The starting design was an antibody Fv directed against an HMA domain-containing protein from Pseudomonadota. Nothing described here was measured: structures and outcomes alike were predicted by computation.

Target sequence: MKLSIEDMSCEGCARSVTRAIQRVDPGAEVVVDRPGGTAEVTTAASGEALLAALAQAGYPSQILSR

Starting design: VH: EVQLVESGGGLVQPGGSLRLSCAASGFTSSYRAMHWVRQAPGKGLEWVASIDRLEGANYYADSVKGRFTISADTSKNTAYLQMNSLRAEDTAVYYCAREEIYSGIEYWGQGTLVTVSS VL: DIQMTQSPSSLSASVGDRVTITCRASQSIRNELAWYQQKPGKAPKLLIYSASTLQSGVPSRFSGSRSGTDFTLTISSLQPEDFATYYCQQELGDTWTFGQGTKVEIK

Here is the predicted structure of the unmutated complex.
């Protein structure tokens, strides 16, 4: 799935986003495009669970494609 | 029971080398990273080096860059810290620590003492 | 490097007191902060991660919070076993820097 992720303005934001997703699904593959504000995620977890975890970490996000 | 056990500490002269080992046992899941954290006598905790399994990268404190090398052998469940060009200020208890995906640095060894002295 | 400034460096308190320890990050670290307890001669113990999430098995009298780059560890009712040194540690970026520690003495 592909996510739109807001407010990735810091050097460690890609790592922080990756950690937030992997806290939901430890086996998730995550590729973050920090300049583009997106992440590609291969996961068994629901998109809704990822959005909640990202919001809690301070990264408002939306599902772009499933 | 999960356990981390450090070994390889001892007395060494300035300019010398030591290799620390951290044997992990009892863990059934993947980890995020392994860390070395040191504490000089009567001082606070100082992060030294990390190997991040998920990112495939190694990280070092500025105080040890170029002198220390972190590595891991996943087949032996063991992390290593190669310490070269040792200085008196490297004298400390060295902790091995394991960072889980779900939390911070949850598991710590007992520490191994490194003394760098003439 | 992200620097963590911890205060106070030491404090004395009585059993039952509310104790507050603070850390300030030199730049935004979001919620990527952990708190550790260390007793003399022992390895550190994780108390709180992600700024406010209590580690399993840690008593509920411990809590953490964030306001911007300021982070707080609170012990709501100090117990005799809480005599220890406390460290904050940032989990963001390419470094895992610690605060300098706060020694809590029970009187």
């Amino acid at each position: 799935m592909k996510l739109s992720i807001e407010d990735m303005s810091c050097e460690g934001c890609a790592r922080s986003v990756t950690r937030a997703i992997q806290r939901v699904d430890p086996g998730a593959e995550v590729v973050v495009d920090r300049p583009g504000g997106t992440a590609e995620v291969t996961t068994a977890a629901s998109g809704e669970a990822l959005l909640a975890a990202l919001a809690q970490a301070g990264y408002p996000s939306q599902i772009l494609s499933r | 029971e999960v356990q981390l056990v450090e070994s390889g500490g001892g007395l060494v002269q300035p300019g010398g080398s030591l290799r620390l080992s951290c044997a992990a046992s009892g863990f059934t899941s993947s980890y995020r990273a392994m860390h070395w954290v040191r504490q000089a006598p009567g001082k606070g905790l100082e992060w030294v080096a990390s190997i991040d399994r998920l990112e495939g990268a190694n990280y070092y404190a500025d105080s040890v860059k170029g002198r220390f090398t972190i590595s891991a052998d996943t087949s032996k469940n063991t992390a290593y810290l190669q310490m070269n060009s040792l200085r008196a200020e490297d004298t400390a208890v060295y902790y091995c620590a394991r960072e889980e995906i779900y939390s911070g640095i949850e598991y710590w060894g007992q520490g191994t003492l490194v003394t760098v002295s003439s | 490097d992200i620097q963590m400034t911890q205060s106070p460096s030491s404090l004395s308190a009585s059993v039952g007191d509310r104790v507050t320890i603070t850390c300030r990050a030199s730049q935004s670290i979001r919620n990527e902060l952990a708190w550790y307890q260390q007793k003399p001669g022992k390895a550190p113990k994780l108390l709180i991660y992600s700024a406010s999430t209590l580690q399993s098995g840690v008593p509920s009298r411990f809590s953490g919070s964030r306001s911007g780059t300021d982070f707080t560890l609170t012990i709501s009712s100090l117990q005799p076993e809480d005599f220890a040194t406390y460290y904050c540690q940032q989990e963001l970026g390419d470094t895992w820097t610690f605060g300098q520690g706060t020694k809590v003495e029970i009187k």

Numbering runs sequentially along each chain and follows no antibody scheme. Binder residues carry the prefix VH or VL, and unprefixed residues belong to the target.

The Fv lay across a helix bearing R15, R19 and R23, and met these arginines with acids. VH E55 paired with R15, VH E99 and VL E32 with R19, and VL E91 with both R19 and R23. VH R32 rested against R19 despite their shared charge. On one flank, VH I101 and VH Y102 covered Q22, R23 and P26. On the other, VL L92 lay against C10 and G12, while VL R30 reached the loop residues D7, G58 and Y59.

## Variant 1: VL E91D

The swap VL E91D left the modelled interface about the same. In CDR-L3, the shorter aspartate kept the salt bridge and backbone hydrogen bond to R19 but no longer reached R23, suggesting that this second bridge was dispensable. The starting Fv remained the working design.

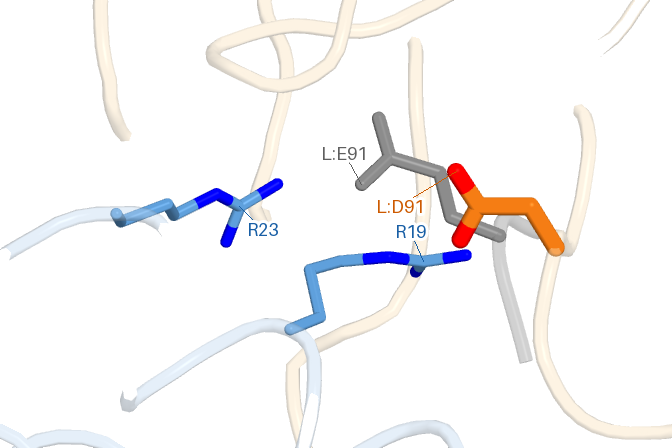
VL E91D beside R19 and R23, with the old side chain gray, the new one orange and target residues blue. Only one of the repeated predictions is pictured each time, with dashes for its possible hydrogen bonds; a bond that most other predictions lack is treated as absent in the text.

## Variant 2: VH S103T and VL L92I

With VH S103T and VL L92I together, the modelled interface improved, and both entered the working design. The CDR-L3 isoleucine lay against G12 and S16, where leucine had met C10 and G12. In CDR-H3, threonine gave up serine's faint contact with R19. Elsewhere VH D52 gained a salt bridge to R19, while some contacts with Q22, R23 and P26 lapsed. The new bridge may have helped, but neither swap could be credited alone.

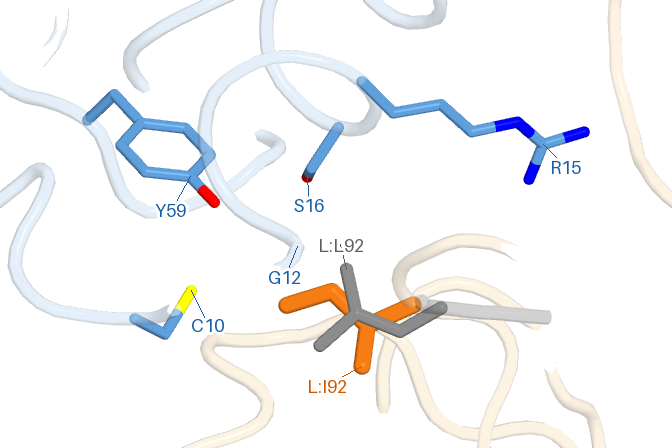
VL L92I with target C10, G12, R15, S16 and Y59.

## Variant 3: VH Y59A

The modelled interface deteriorated with VH Y59A, which was dropped. This CDR-H2 tyrosine had rested against R15, and the alanine variant could not be placed reliably on the target. A methyl group was probably too short to engage the arginine.

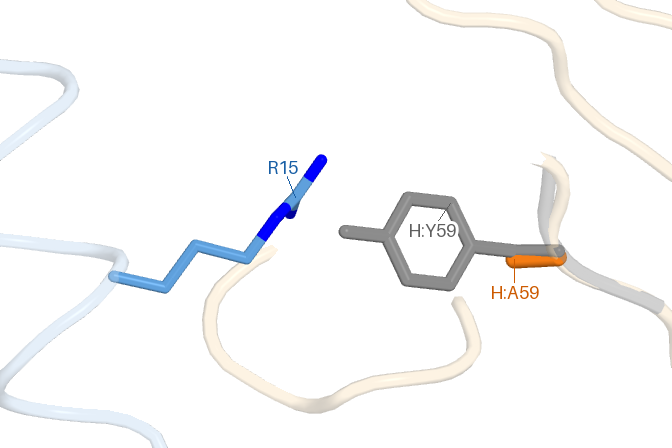
VH Y59A near R15, laid onto the earlier design's pose.

## Variant 4: VH Y59G

VH Y59G also made the modelled interface deteriorate and was set aside. Glycine left no side chain to meet R15, and no dependable pose emerged. Extra backbone flexibility may have contributed, although the alanine result pointed to the lost contact.

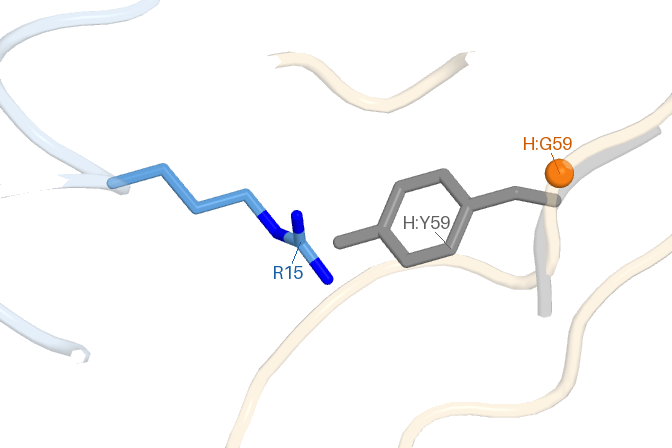
VH Y59G near R15, superposed on the earlier design's pose.

## Variant 5: VH L54A and VL D94G

Combining VH L54A with VL D94G caused the modelled interface to deteriorate, and neither was kept. The CDR-H2 leucine had spanned Q22 and P26, whereas alanine reached only Q22. VL D94 had merely grazed R15, and glycine made no lasting contact. Packing shifted elsewhere, with gains at P26, Q56 and G58 and losses at G12, R19 and R23. Reduced hydrophobic cover and a looser CDR-L3 were both plausible causes.

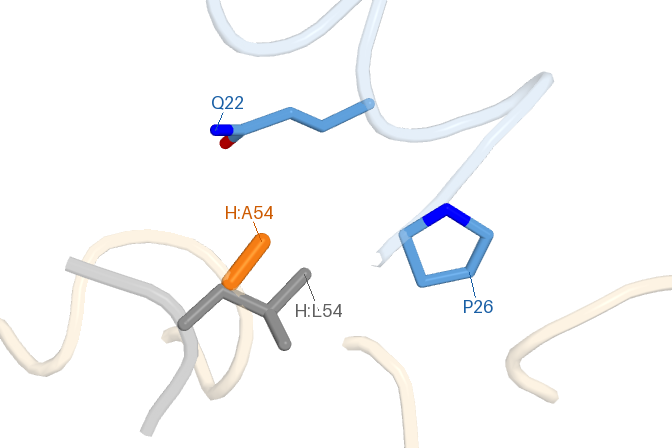
VH L54A beside Q22 and P26.

## Variant 6: VL D94S

VL D94S made no appreciable difference to the modelled interface and was not adopted. Serine lost the marginal contact with R15, while VL R30 and VL N31 added contacts with D7, A57 and G58. The acid at this position appeared to contribute little.

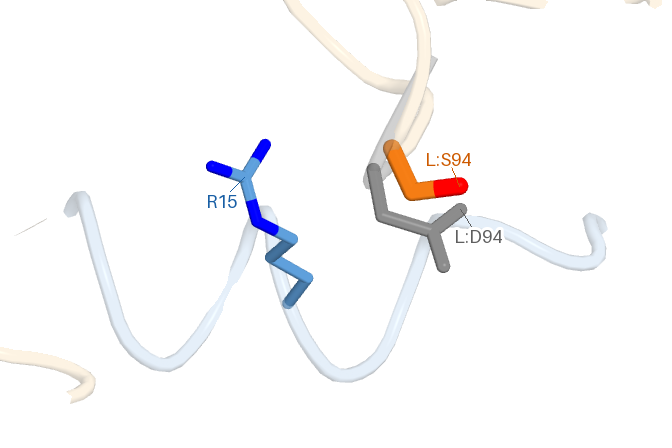
VL D94S beside R15.

## Variant 7: VL W96E

After VL W96E, the modelled interface held level, and the working design kept tryptophan. That CDR-L3 ring had only brushed R15 and R19, whereas glutamate formed a salt bridge with R15. Since R15 already had acidic partners, another may barely have repaid the cost of removing its water.

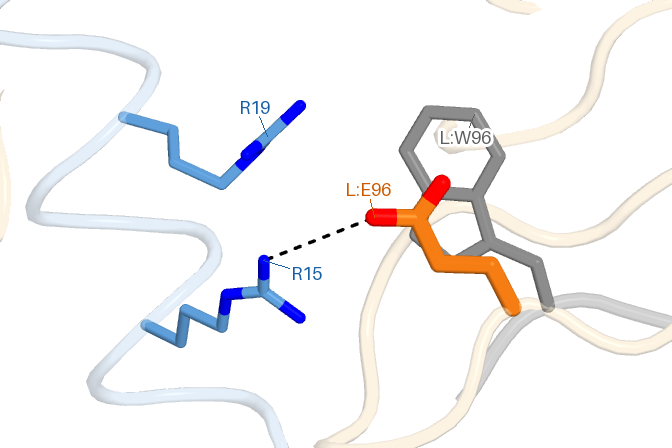
VL W96E with R15 and R19.

## Variant 8: VH D52T

The swap VH D52T led to a deterioration of the modelled interface and was discarded. From CDR-H2, aspartate had bridged both R15 and R19. With neutral threonine the pose became uncertain, plausibly because the carboxylate had held two turns of the helix at once.

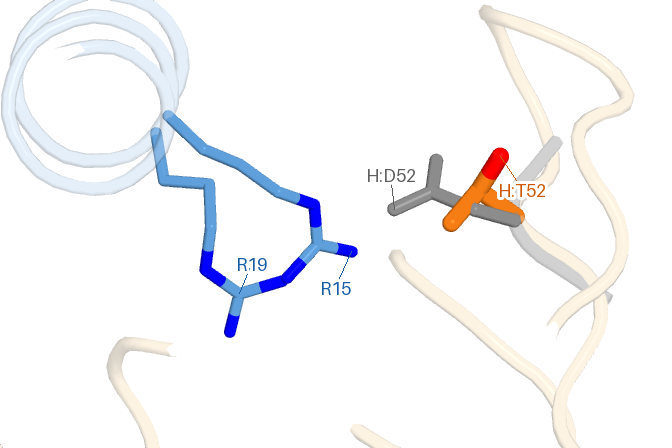
VH D52T with R15 and R19, laid onto the earlier design's pose.

## Variant 9: VH Y59V

With VH Y59V the modelled interface deteriorated, so tyrosine stayed. Valine made no consistent contact with the target, and VH D52 lost its bridge to R19, although VH Y102 regained P26. Hydrophobic character apparently did not suffice if the side chain failed to engage R15.

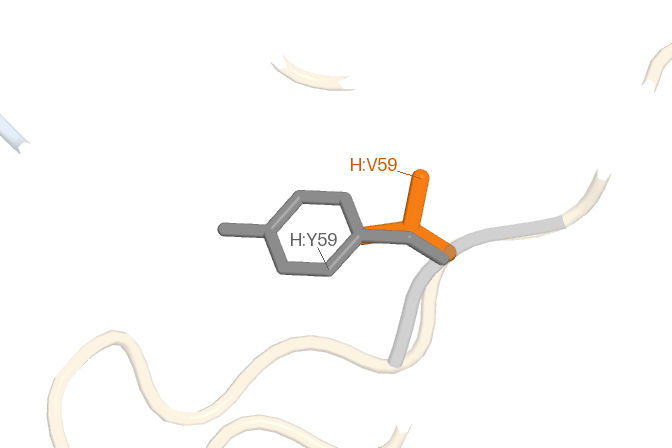
VH Y59V, with the old binder laid onto the new pose.

## Variant 10: VH R32E

VH R32E made the modelled interface deteriorate sharply and was rejected. The CDR-H1 arginine had lain along R19 and hydrogen-bonded to Q22. Reversing its charge might have seemed a way to relieve repulsion, yet the variant found no convincing pose. Arginine's packing and hydrogen bond probably outweighed that repulsion, which nearby acids may have offset.

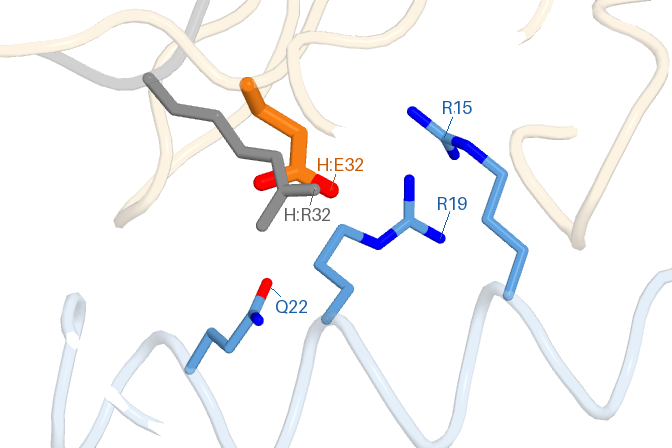
VH R32E with R15, R19 and Q22.

## Variant 11: VH Y102H

The modelled interface improved with VH Y102H, which joined the working design. In CDR-H3, tyrosine had leaned on R23, whereas histidine hydrogen-bonded to its backbone. VH I101 now met R23, and VL N31 gained a backbone hydrogen bond with A57 and packing against G58. The smaller polar ring may have let both chains settle closer.

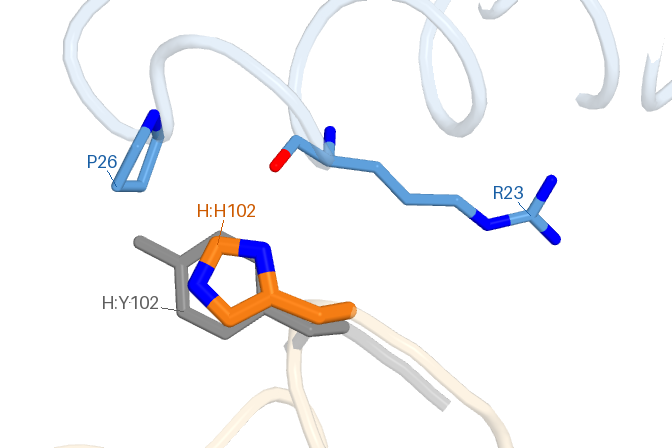
VH Y102H beside R23 and P26.

## Variant 12: VH E99R and VL I92L

Pairing VH E99R with the reversion VL I92L brought a large deterioration of the modelled interface, and both were dropped. VH E99 had bridged to R19, and VL I92 had covered C10, G12 and S16; the variant could not be positioned with confidence. Leucine had been accommodated in the starting design, so a positive charge facing R19 was the likelier cause, though it was not tested alone.

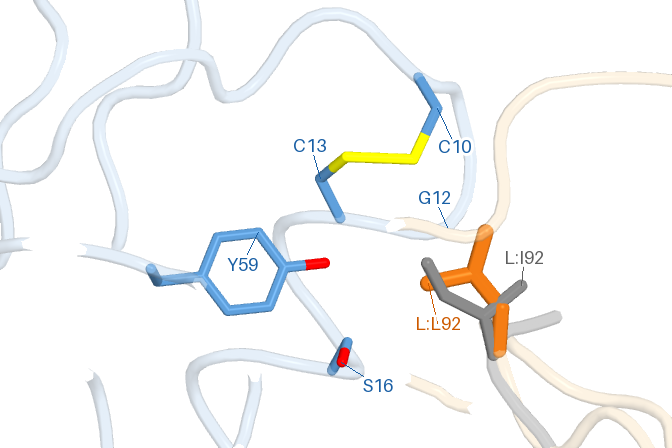
VL I92L with target C10, G12, C13, S16 and Y59.

## Variant 13: VH Y59D and VL R30M

Together, VH Y59D and VL R30M left the modelled interface on a par with the working design, and neither was retained. Aspartate replaced tyrosine's packing against R15 with a salt bridge, while VH D52 lost its own bridge to that arginine. Methionine still lay against target D7 and Y59 and added C13, but forfeited the D7 bridge and the G58 hydrogen bond. Unlike alanine, glycine and valine, aspartate kept R15 engaged, which may explain its tolerance, although the swaps could have offset each other.

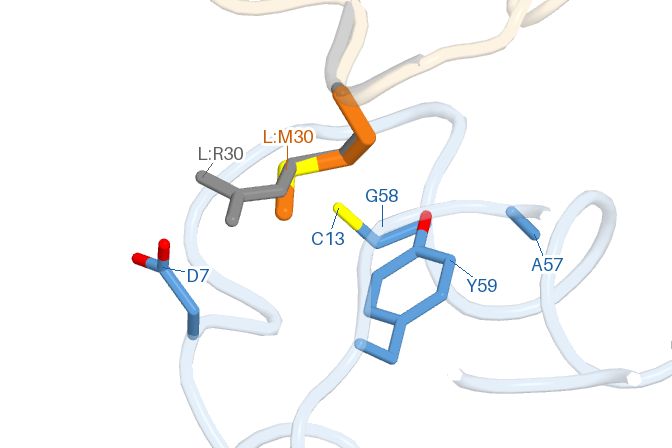
VL R30M with target D7, C13, A57, G58 and Y59.

## Variant 14: VH R32D

The modelled interface deteriorated severely with VH R32D, so arginine remained. The short acid yielded no trustworthy pose. As with glutamate, the likely costs were the lost contacts with R19 and Q22 and further negative charge on an already acidic surface.

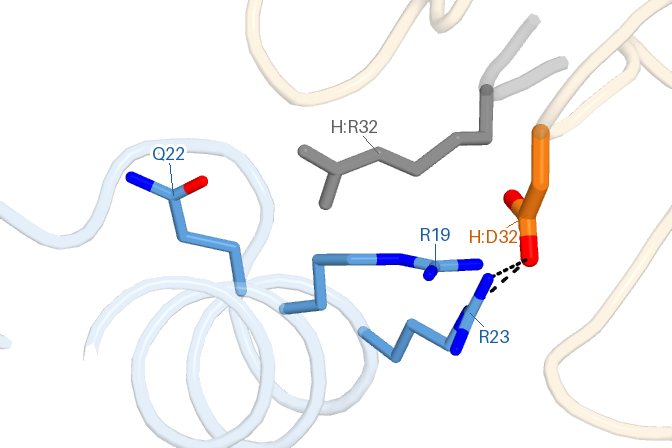
VH R32D with R19, Q22 and R23.

## Variant 15: VL I92V

VL I92V neither improved the modelled interface nor made it deteriorate, and was not carried forward. One carbon smaller, valine kept G12 but released C10 and S16, while VL R30 gained packing against G58. This patch seemed to tolerate modest trimming.

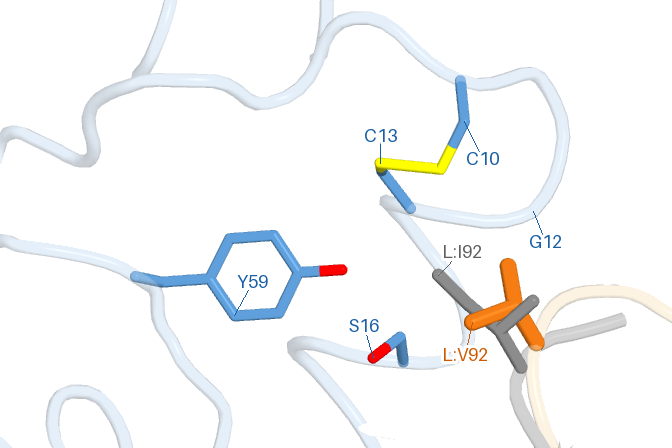
VL I92V with target C10, G12, C13, S16 and Y59.

## Variant 16: VL E32D

With VL E32D the modelled interface fared much as before, and the working design stood. The CDR-L1 glutamate had by then been bridging to R23 and both touching and hydrogen-bonding to S16. Aspartate kept only the hydrogen bond. VL S50 gained a hydrogen bond to R23, while some packing at R23 and G58 lapsed. The salt bridge thus appeared replaceable.

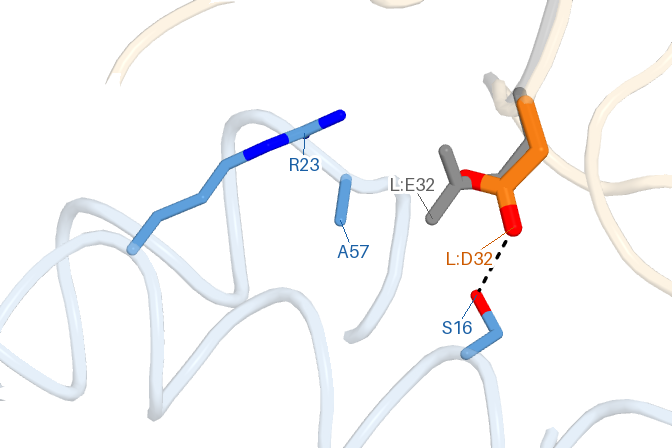
VL E32D with S16, R23 and A57.

## Variant 17: VH R32Q and VL I92Y

When VH R32Q and VL I92Y were combined, the modelled interface deteriorated greatly, and neither was kept. No reliable pose remained. Glutamine may have lacked arginine's reach along R19 to Q22, and tyrosine may have crowded C10, G12 and S16, but their effects could not be separated.

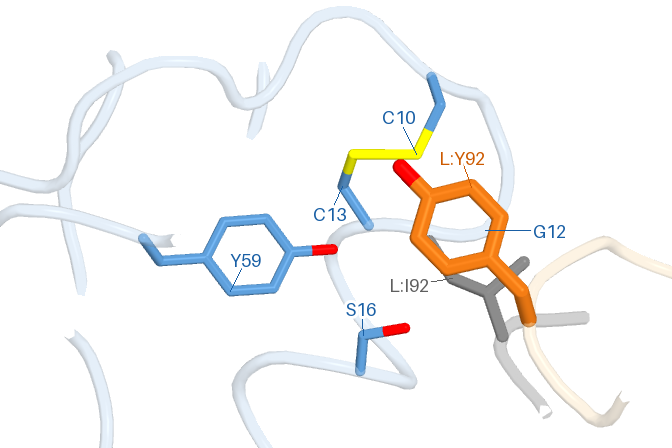
VL I92Y with target C10, G12, C13, S16 and Y59.

## Variant 18: VL E32Q

VL E32Q improved the modelled interface greatly and entered the working design. Glutamine stayed against S16 but exchanged the S16 hydrogen bond and R23 bridge for a hydrogen bond to the A57 backbone. R23 found partners in VL S50 and the VH T103 backbone, and VL W96 settled against R19. An amide can donate a hydrogen bond to a backbone carbonyl, which a carboxylate cannot, and this probably explained its advantage over both acids.

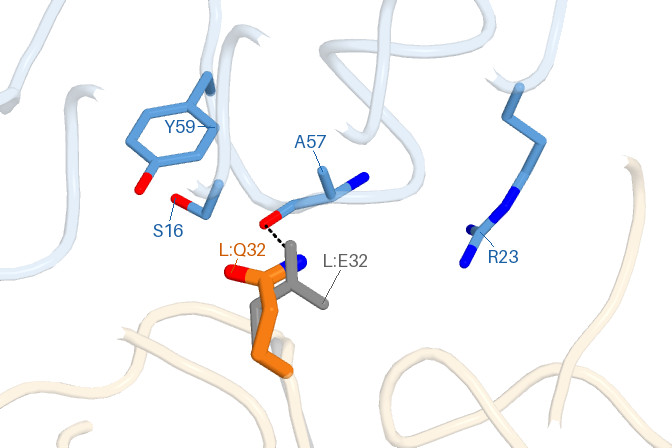
VL E32Q with target S16, R23, A57 and Y59.

## The resulting design

The best design overall carried VH Y102H, VH S103T, VL E32Q and VL L92I. Its interface was confidently modelled and greatly improved over the start.

Final design: VH: EVQLVESGGGLVQPGGSLRLSCAASGFTSSYRAMHWVRQAPGKGLEWVASIDRLEGANYYADSVKGRFTISADTSKNTAYLQMNSLRAEDTAVYYCAREEIHTGIEYWGQGTLVTVSS VL: DIQMTQSPSSLSASVGDRVTITCRASQSIRNQLAWYQQKPGKAPKLLIYSASTLQSGVPSRFSGSRSGTDFTLTISSLQPEDFATYYCQQEIGDTWTFGQGTKVEIK

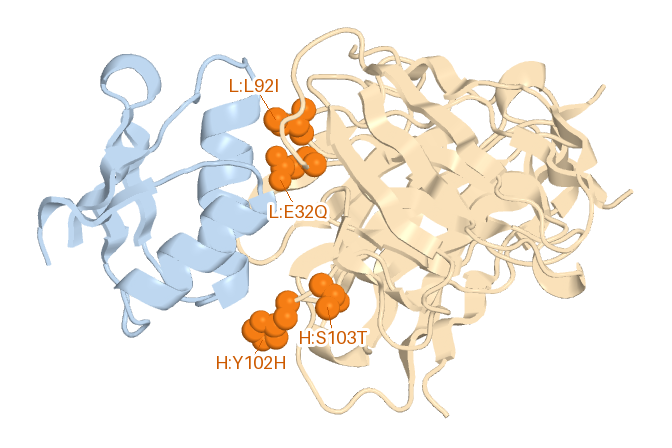
The whole final complex, with the target pale blue, the binder pale orange and side chains that differ from the start as orange spheres.

## What the target wanted from a binder

The predictions favored acids facing R15 and R19, supplied by VH D52, VH E55 and VH E99, although only VH D52 was tested alone. Beside them they favored arginine at VH 32, reaching R19 and Q22, and a side chain at VH 59 able to engage R15, such as tyrosine. Toward R23 and A57, the preference was for polar groups that hydrogen-bond to the target backbone: histidine at VH 102 and glutamine at VL 32. Aliphatic residues appeared to suit the flanks, with VL 92 over G12 and VH 54 over P26, though that evidence came largely from paired swaps.

The changes to avoid were acids at VH 32, loss of the VH 52 carboxylate, small uncharged residues at VH 59 and, probably, a positive charge at VH 99. Although the target helix was rich in arginine, no added acid improved predicted binding.